# Reviewing a minibinder's interface with a bacterial arsenic resistance operon repressor

The binder covers a mostly helical surface of the arsenic resistance operon repressor. Leucine, proline and methionine side chains form a nonpolar patch there, bordered by lysines and a short turn. The 84-residue minibinder meets this surface with a sheet of strands and their connecting loops.

Target sequence: MKIEIYDPAMCCSSGLCGPSIDPVLVKMNDAVMALKKQGVHVERFNLAQQPKAFMENPEVKSLLTKNGKKILPITIVNGKVFKTGEYPSYEELCQALGIEPLKVKPISLVNR

Starting binder sequence: GYAPAENLVSYESGDYVFFMLFADDDGKFQWDDNGELRVEYRDYTIPVNRDEYTVTVNGYEAELLDYDPQDDDDKILFFRVKKQ

Every structure and every effect on binding described here comes from calculation, not experiment. Each round changes the current lead, meaning the best design so far, beginning with the starting binder.

## Round 1: D73W and F78D

The binder's loop residue Asp73 only grazes target Lys66, while Phe78, on strand 7, rests against target Met55 and Lys61. Changing them to tryptophan and aspartate gives a predicted loss, so the starting design stays. The variant cannot be placed reliably on the target. A carboxylate beside nonpolar Met55 is a plausible cost, although the bulky tryptophan may contribute.

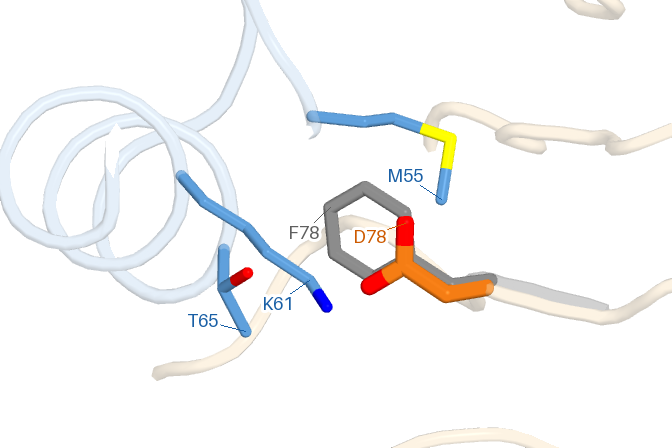
F78D laid onto the earlier pose, with the old side chain in gray, the new one in orange, and target Met55, Lys61 and Thr65 in blue. The close-ups each come from a single predicted structure, whose polar contacts are dashed; the text follows the consensus of the predictions, so the two can differ.

## Round 2: D66Y and D71Y

Tyrosine replaces two binder aspartates: Asp66 on strand 6, which forms a salt bridge with target Lys61, and loop residue Asp71, which forms one with target Lys66. The variant is a poorer predicted binder and is set aside. Its binding geometry is uncertain, so the effects of added bulk and lost charge cannot be separated.

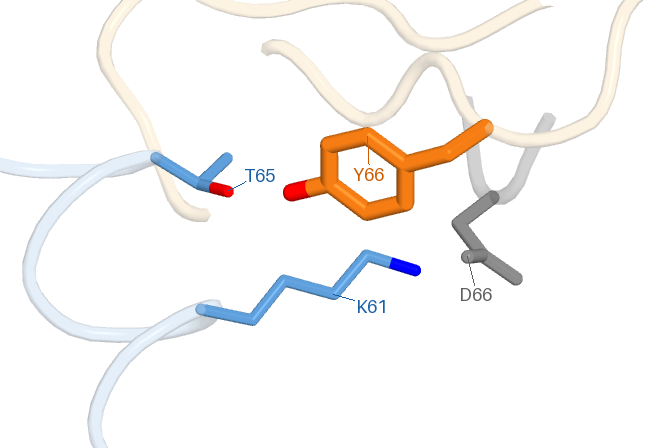
D66Y overlaid on the earlier pose, beside target Lys61 and Thr65.

## Round 3: F18V and D66A

Binder Phe18, on strand 2, touches target Met55, and Asp66 pairs with target Lys61. Shortening both is expected to reduce affinity, and neither change is kept. No dependable model of the complex emerges. Valine may cover the nonpolar patch less well than the aromatic ring, but its share of the loss is unknown.

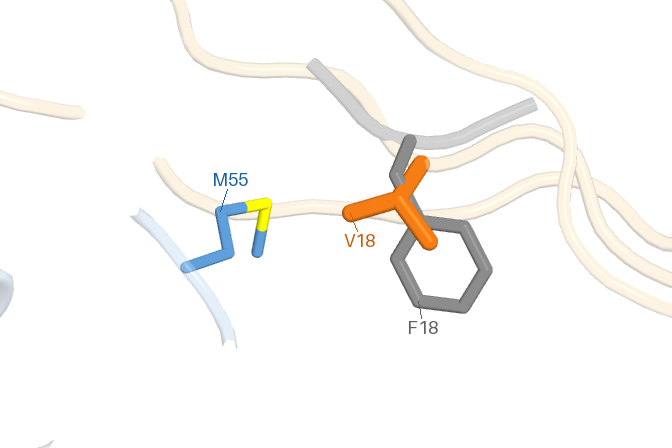
F18V superimposed on the earlier pose, next to target Met55.

## Round 4: Y11E and D74Y

On the binder's first strand, Tyr11 lies against target Pro51, Lys52 and Met55. Loop residue Asp74 touches target Thr65 and forms a salt bridge with Lys66. Predicted binding is about the same with both replaced, and the current lead stays.

Glu11 contacts target Gln50 and Pro51 and hydrogen-bonds to the backbone of Lys52, which binder Ser13 and Phe18 now also reach. Tyr74 keeps the Thr65 contact without the salt bridge. The new interactions may offset those given up.

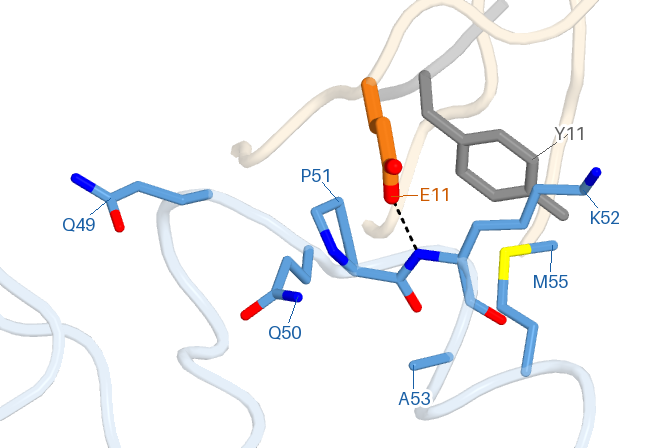
Y11E among target Gln50, Pro51, Lys52 and Met55.

## Round 5: S13E and I76L

Binder Ser13, on strand 1, scarcely reaches target Lys52, and Ile76, on strand 7, sits against target Leu64 and Thr65. Glutamate and leucine in their places bring a large predicted gain, and this variant becomes the current lead.

Glu13 forms a salt bridge with Lys52, while Leu76 reaches target Met55 as well as Leu64 and Thr65. Binder Phe22 gains target Leu64 and Gly68, though Tyr11 and Phe18 let go of Met55. Leucine branches farther from the backbone than isoleucine and may fit the patch better, but this round does not isolate either change.

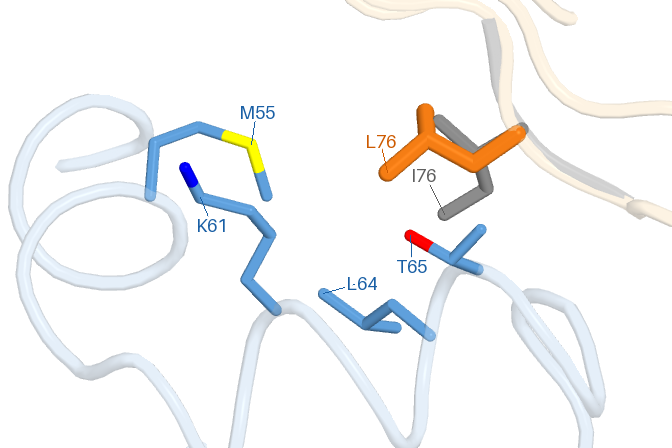
I76L with target Met55, Lys61, Leu64 and Thr65.

## Round 6: D25S and F78M

In the current lead, loop residue Asp25 touches target Lys70 and Phe78 touches target Met55. Substituting serine and methionine leaves predicted affinity essentially level, and the pair is not carried forward. Ser25 makes no lasting contact, whereas Met78 reaches both Met55 and target Lys61. A flexible nonpolar side chain seems able to stand in for the ring.

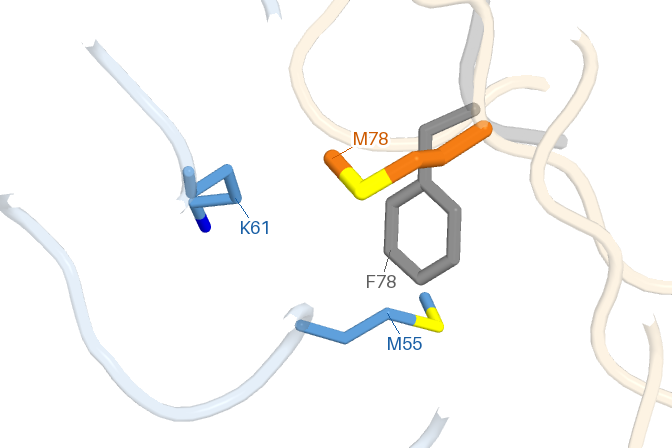
F78M alongside target Met55 and Lys61.

## Round 7: E13T and D66T

Binder Glu13 and Asp66, which form salt bridges with target Lys52 and Lys61 respectively, both become threonine. The result is a better predicted binder and takes over as the current lead. Thr13 lies against Lys52 and hydrogen-bonds to it, while Thr66 only brushes Lys61. Neither salt bridge appears essential, perhaps because exposed charge pairs gain little over contact with water.

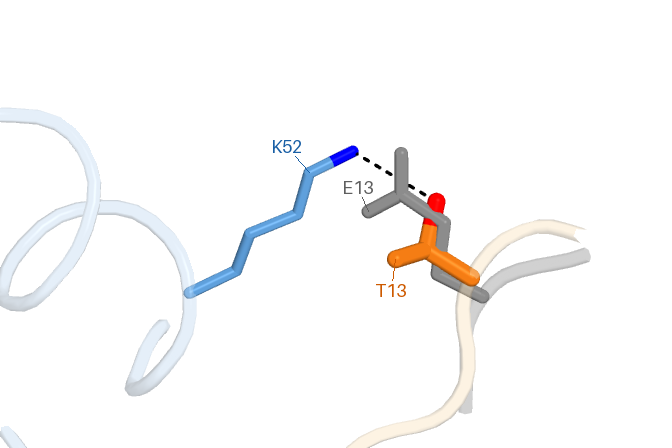
E13T next to target Lys52.

## Round 8: F22V and K75I

Binder Phe22, on strand 2, nestles among target Leu47, Leu64, Gly68 and Lys69. Loop residue Lys75 makes a backbone hydrogen bond with target Thr65 and runs along Lys66, Asn67 and Gly68. Valine and isoleucine here are expected to reduce affinity sharply, and both are dropped. The new contacts are uncertain. Valine may be too small to fill the ring's space, and isoleucine may follow the target's turn poorly.

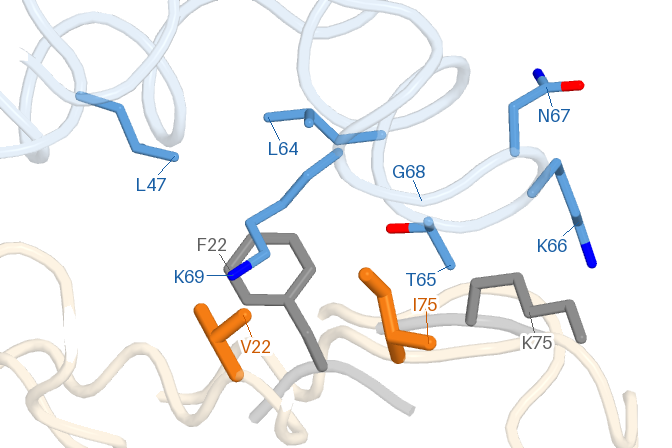
F22V and K75I near target Leu47 and the stretch from Leu64 to Lys69.

## Round 9: V9M and F22W

Two binder side chains grow: Val9 on strand 1, which touches target Pro51, and Phe22, between the target's two leucines and its turn. A large predicted loss follows, leaving the current lead in place. No trustworthy bound arrangement is found. Crowding by either larger residue is a reasonable guess.

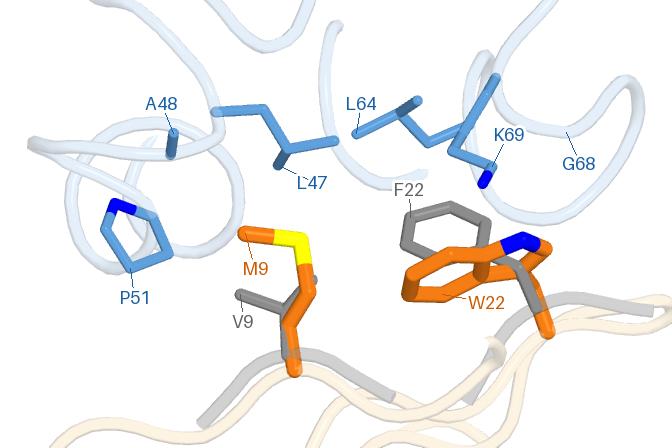
V9M and F22W laid onto the earlier pose, with target Leu47, Pro51, Leu64, Gly68 and Lys69.

## Round 10: A3Y and E6I

In the binder's N-terminal loop, Ala3 shares a backbone hydrogen bond with target Ala9 and touches Ala9 and Met10. Glu6 has a backbone hydrogen bond to target Lys69. With tyrosine and isoleucine, the design is a far poorer predicted binder and is not retained. Its position on the target is unresolved, but bulkier or branched side chains might keep this loop's backbone from approaching.

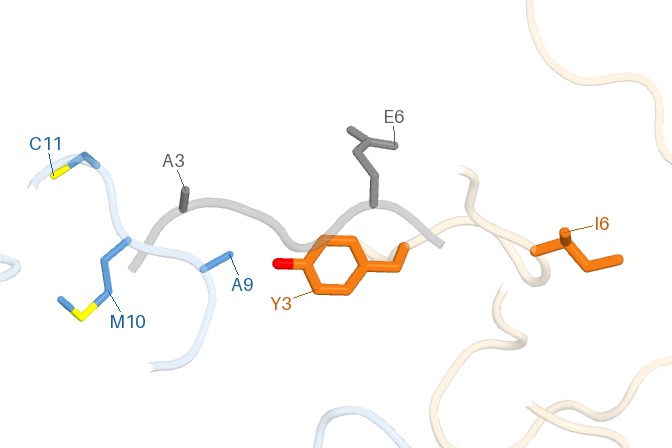
A3Y and E6I overlaid on the earlier pose, near target Ala9, Met10 and Cys11.

## Round 11: K75A and L76V

Binder Lys75 follows the target from Lys66 to Gly68, and Leu76 contacts target Met55, Leu64 and Thr65. Trimming both produces a large predicted loss, so the current lead holds. Ala75 keeps only the backbone hydrogen bond to Thr65, and Val76 falls short of Met55. Binder Thr13 also loses target Lys52, and Phe22 loses Leu64. The shorter side chains probably leave the interface less well filled.

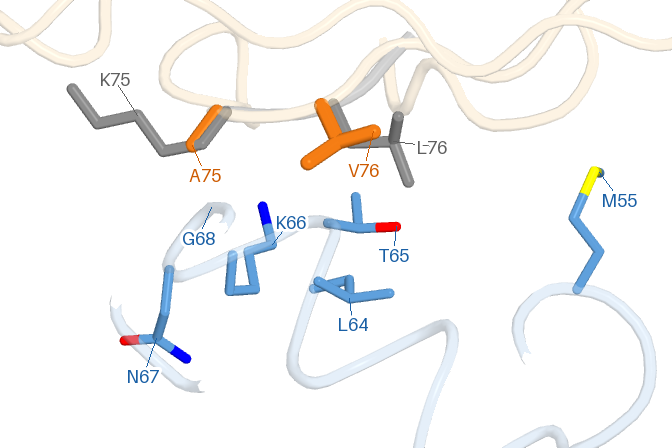
K75A and L76V with target Met55 and Leu64 through Gly68.

## Round 12: G1Q and L76V

Binder Gly1, whose backbone hydrogen-bonds with target Cys11 and Gly15, becomes glutamine, and Leu76 on the nonpolar patch again becomes valine. This pair is expected to reduce affinity and is discarded. Gln1 has no stable contact, Val76 again misses target Met55, and Thr13 again leaves target Lys52. The milder loss than in round 11 suggests that the Lys75 side chain matters, though G1Q clouds the comparison.

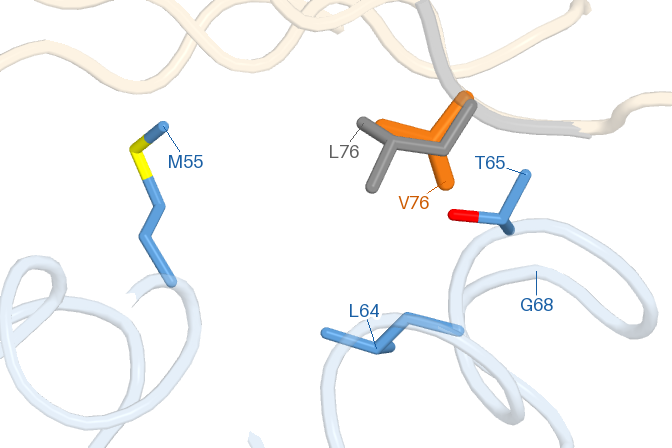
L76V facing target Met55, Leu64, Thr65 and Gly68.

## Round 13: F22L and D74L

Leucine replaces both binder Phe22, which spans target Leu47, Leu64, Gly68 and Lys69, and Asp74, the salt-bridge partner of target Lys66. The variant is a poorer predicted binder, and the current lead is unchanged. Leu22 retains only Leu64 and Lys69, Leu74 touches target Thr65, and binder Asp25 gains a salt bridge with Lys69. Since round 4 tolerates losing Asp74, the shorter reach at position 22 is the likelier cause.

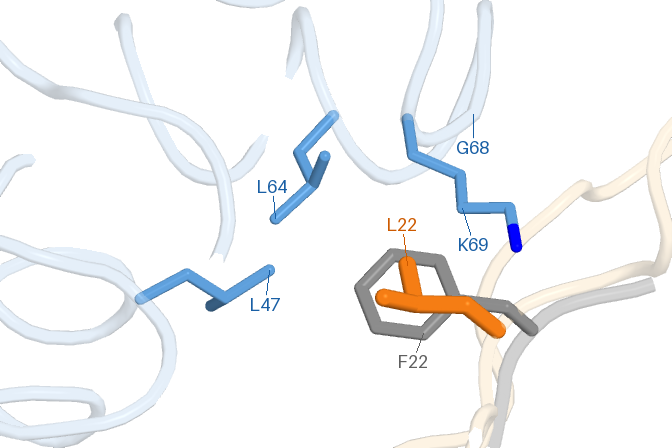
F22L among target Leu47, Leu64, Gly68 and Lys69.

## Round 14: A3P and L76E

Binder Ala3 pairs its backbone with target Ala9, and Leu76 lies against target Met55, Leu64 and Thr65. Proline and glutamate at these sites cause a large predicted loss and are not kept. The complex cannot be modelled with confidence. Either change could be responsible, since proline lacks a backbone NH and glutamate brings charge into a nonpolar site.

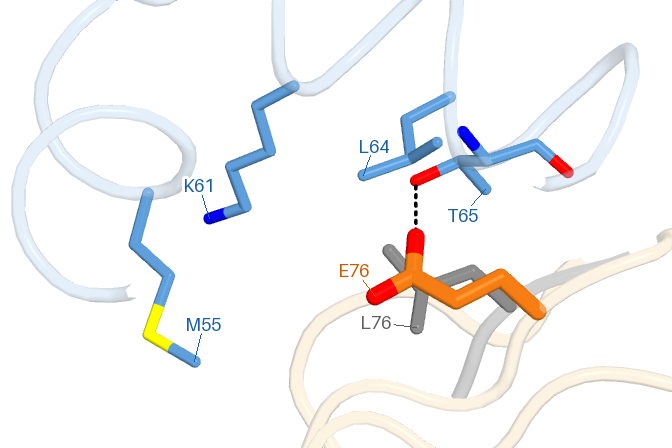
L76E beside target Met55, Lys61, Leu64 and Thr65.

## Round 15: K75T and L76W

Threonine replaces binder Lys75 along the target's turn, and tryptophan replaces Leu76 against target Met55, Leu64 and Thr65. Together they are expected to reduce affinity greatly, so the current lead stands. There is no reliable picture of the new contacts. The indole may be too large for the site, and threonine too short to follow the turn.

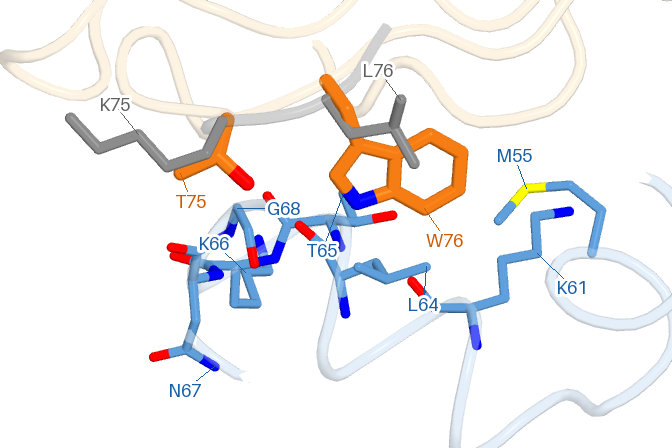
K75T and L76W superimposed on the earlier pose, with target Met55, Lys61 and Leu64 through Gly68.

## Round 16: T13W and K75Y

Aromatic residues replace binder Thr13, which hydrogen-bonds to target Lys52, and Lys75, which contacts target Thr65 through Gly68. This is a far poorer predicted binder and goes no further. Trp13 touches Lys52 without the hydrogen bond. Tyr75 keeps the backbone bond and the Asn67 and Gly68 contacts but loses Lys66. These modest differences do not fully explain so large a loss.

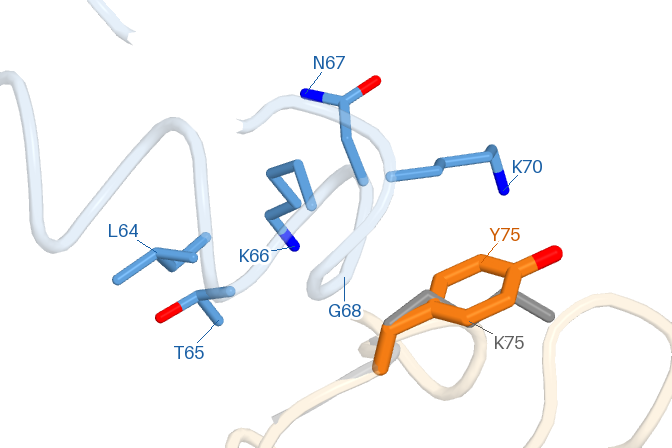
K75Y along target Thr65, Lys66, Asn67 and Gly68.

## Round 17: T13Q and L76I

Binder Thr13, the partner of target Lys52, becomes glutamine, while Leu76, against target Met55, Leu64 and Thr65, returns to isoleucine. The predicted loss is large, and neither change is adopted.

Gln13 merely skims target Lys52 and Glu56. Ile76 misses Met55, and binder Phe22 loses target Leu64 and Gly68, reversing contacts gained in round 5. That symmetry suggests leucine helps seat Phe22, although position 13 changes in both rounds.

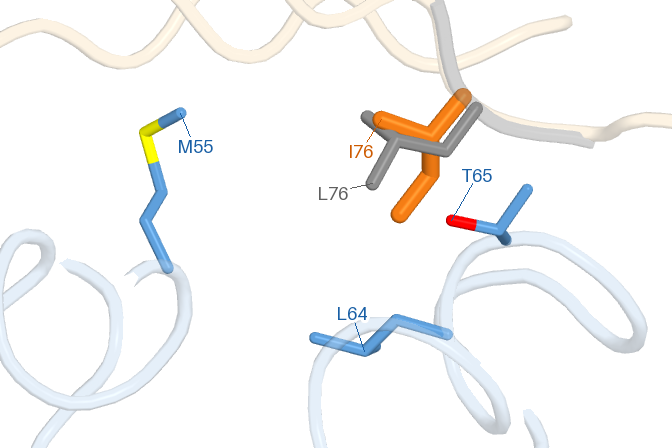
L76I against target Met55, Leu64 and Thr65.

## Round 18: Y67G and D74T

Binder loop residue Tyr67 has no persistent target contact, while Asp74 touches target Thr65 and pairs with Lys66. Changing them to glycine and threonine is expected to enhance affinity, and the variant becomes the current lead. Both new residues only graze Thr65, and binder Asp71 also loses its salt bridge to Lys66. The contacts do not account for the gain, which might reflect a more relaxed loop.

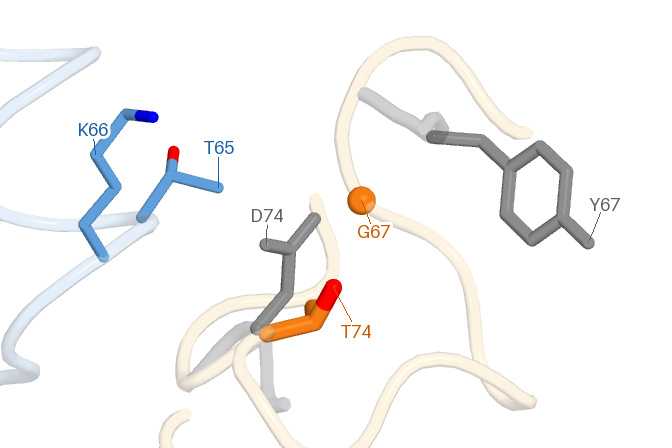
Y67G and D74T near target Thr65 and Lys66.

## The design carrying S13T, D66T, Y67G, D74T and I76L

The round 18 variant is the best overall, combining changes from rounds 5, 7 and 18. It is a far better predicted binder than the start, and its interface is modelled with confidence.

Final binder sequence: GYAPAENLVSYETGDYVFFMLFADDDGKFQWDDNGELRVEYRDYTIPVNRDEYTVTVNGYEAELLTGDPQDDDTKLLFFRVKKQ

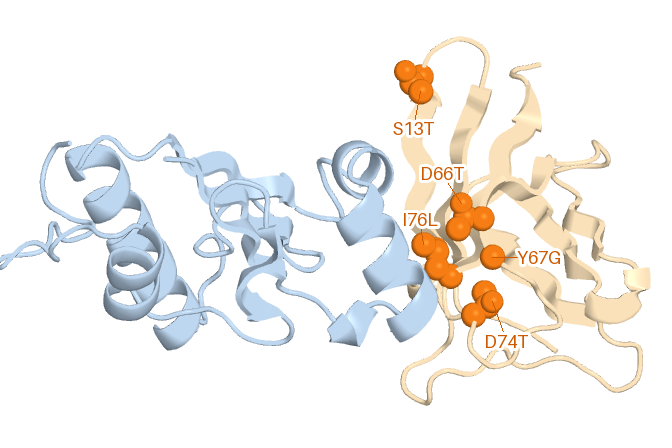
The whole final complex, with the target in pale blue, the binder in pale orange and side chains that differ from the start as orange spheres.

## What this target wants from a binder

The predictions favor a closely fitted nonpolar center, though paired changes make each residue's role an inference. Binder Leu76 covers target Met55, Leu64 and Thr65, and Phe22 spans target Leu47, Leu64, Gly68 and Lys69. Every variant replacing either is a poorer predicted binder. Binder Val9, Tyr11, Met20 and Phe78 complete the cover over target Pro51 and Met55, with methionine apparently acceptable at position 78 and glutamate at 11.

Around the rim, the predictions favor a small hydrogen-bonding residue, Thr13, facing target Lys52, and the long, flexible Lys75 along the turn, its backbone bonded to target Thr65. The target's lysines do not all need acidic partners, as the best design has threonine at binder positions 13, 66 and 74.

The computed results argue against charge at binder positions 76 and 78, beta-branched or oversized residues at 76, and resizing Phe22. They also discourage replacing Lys75 or disturbing the binder's N-terminal loop.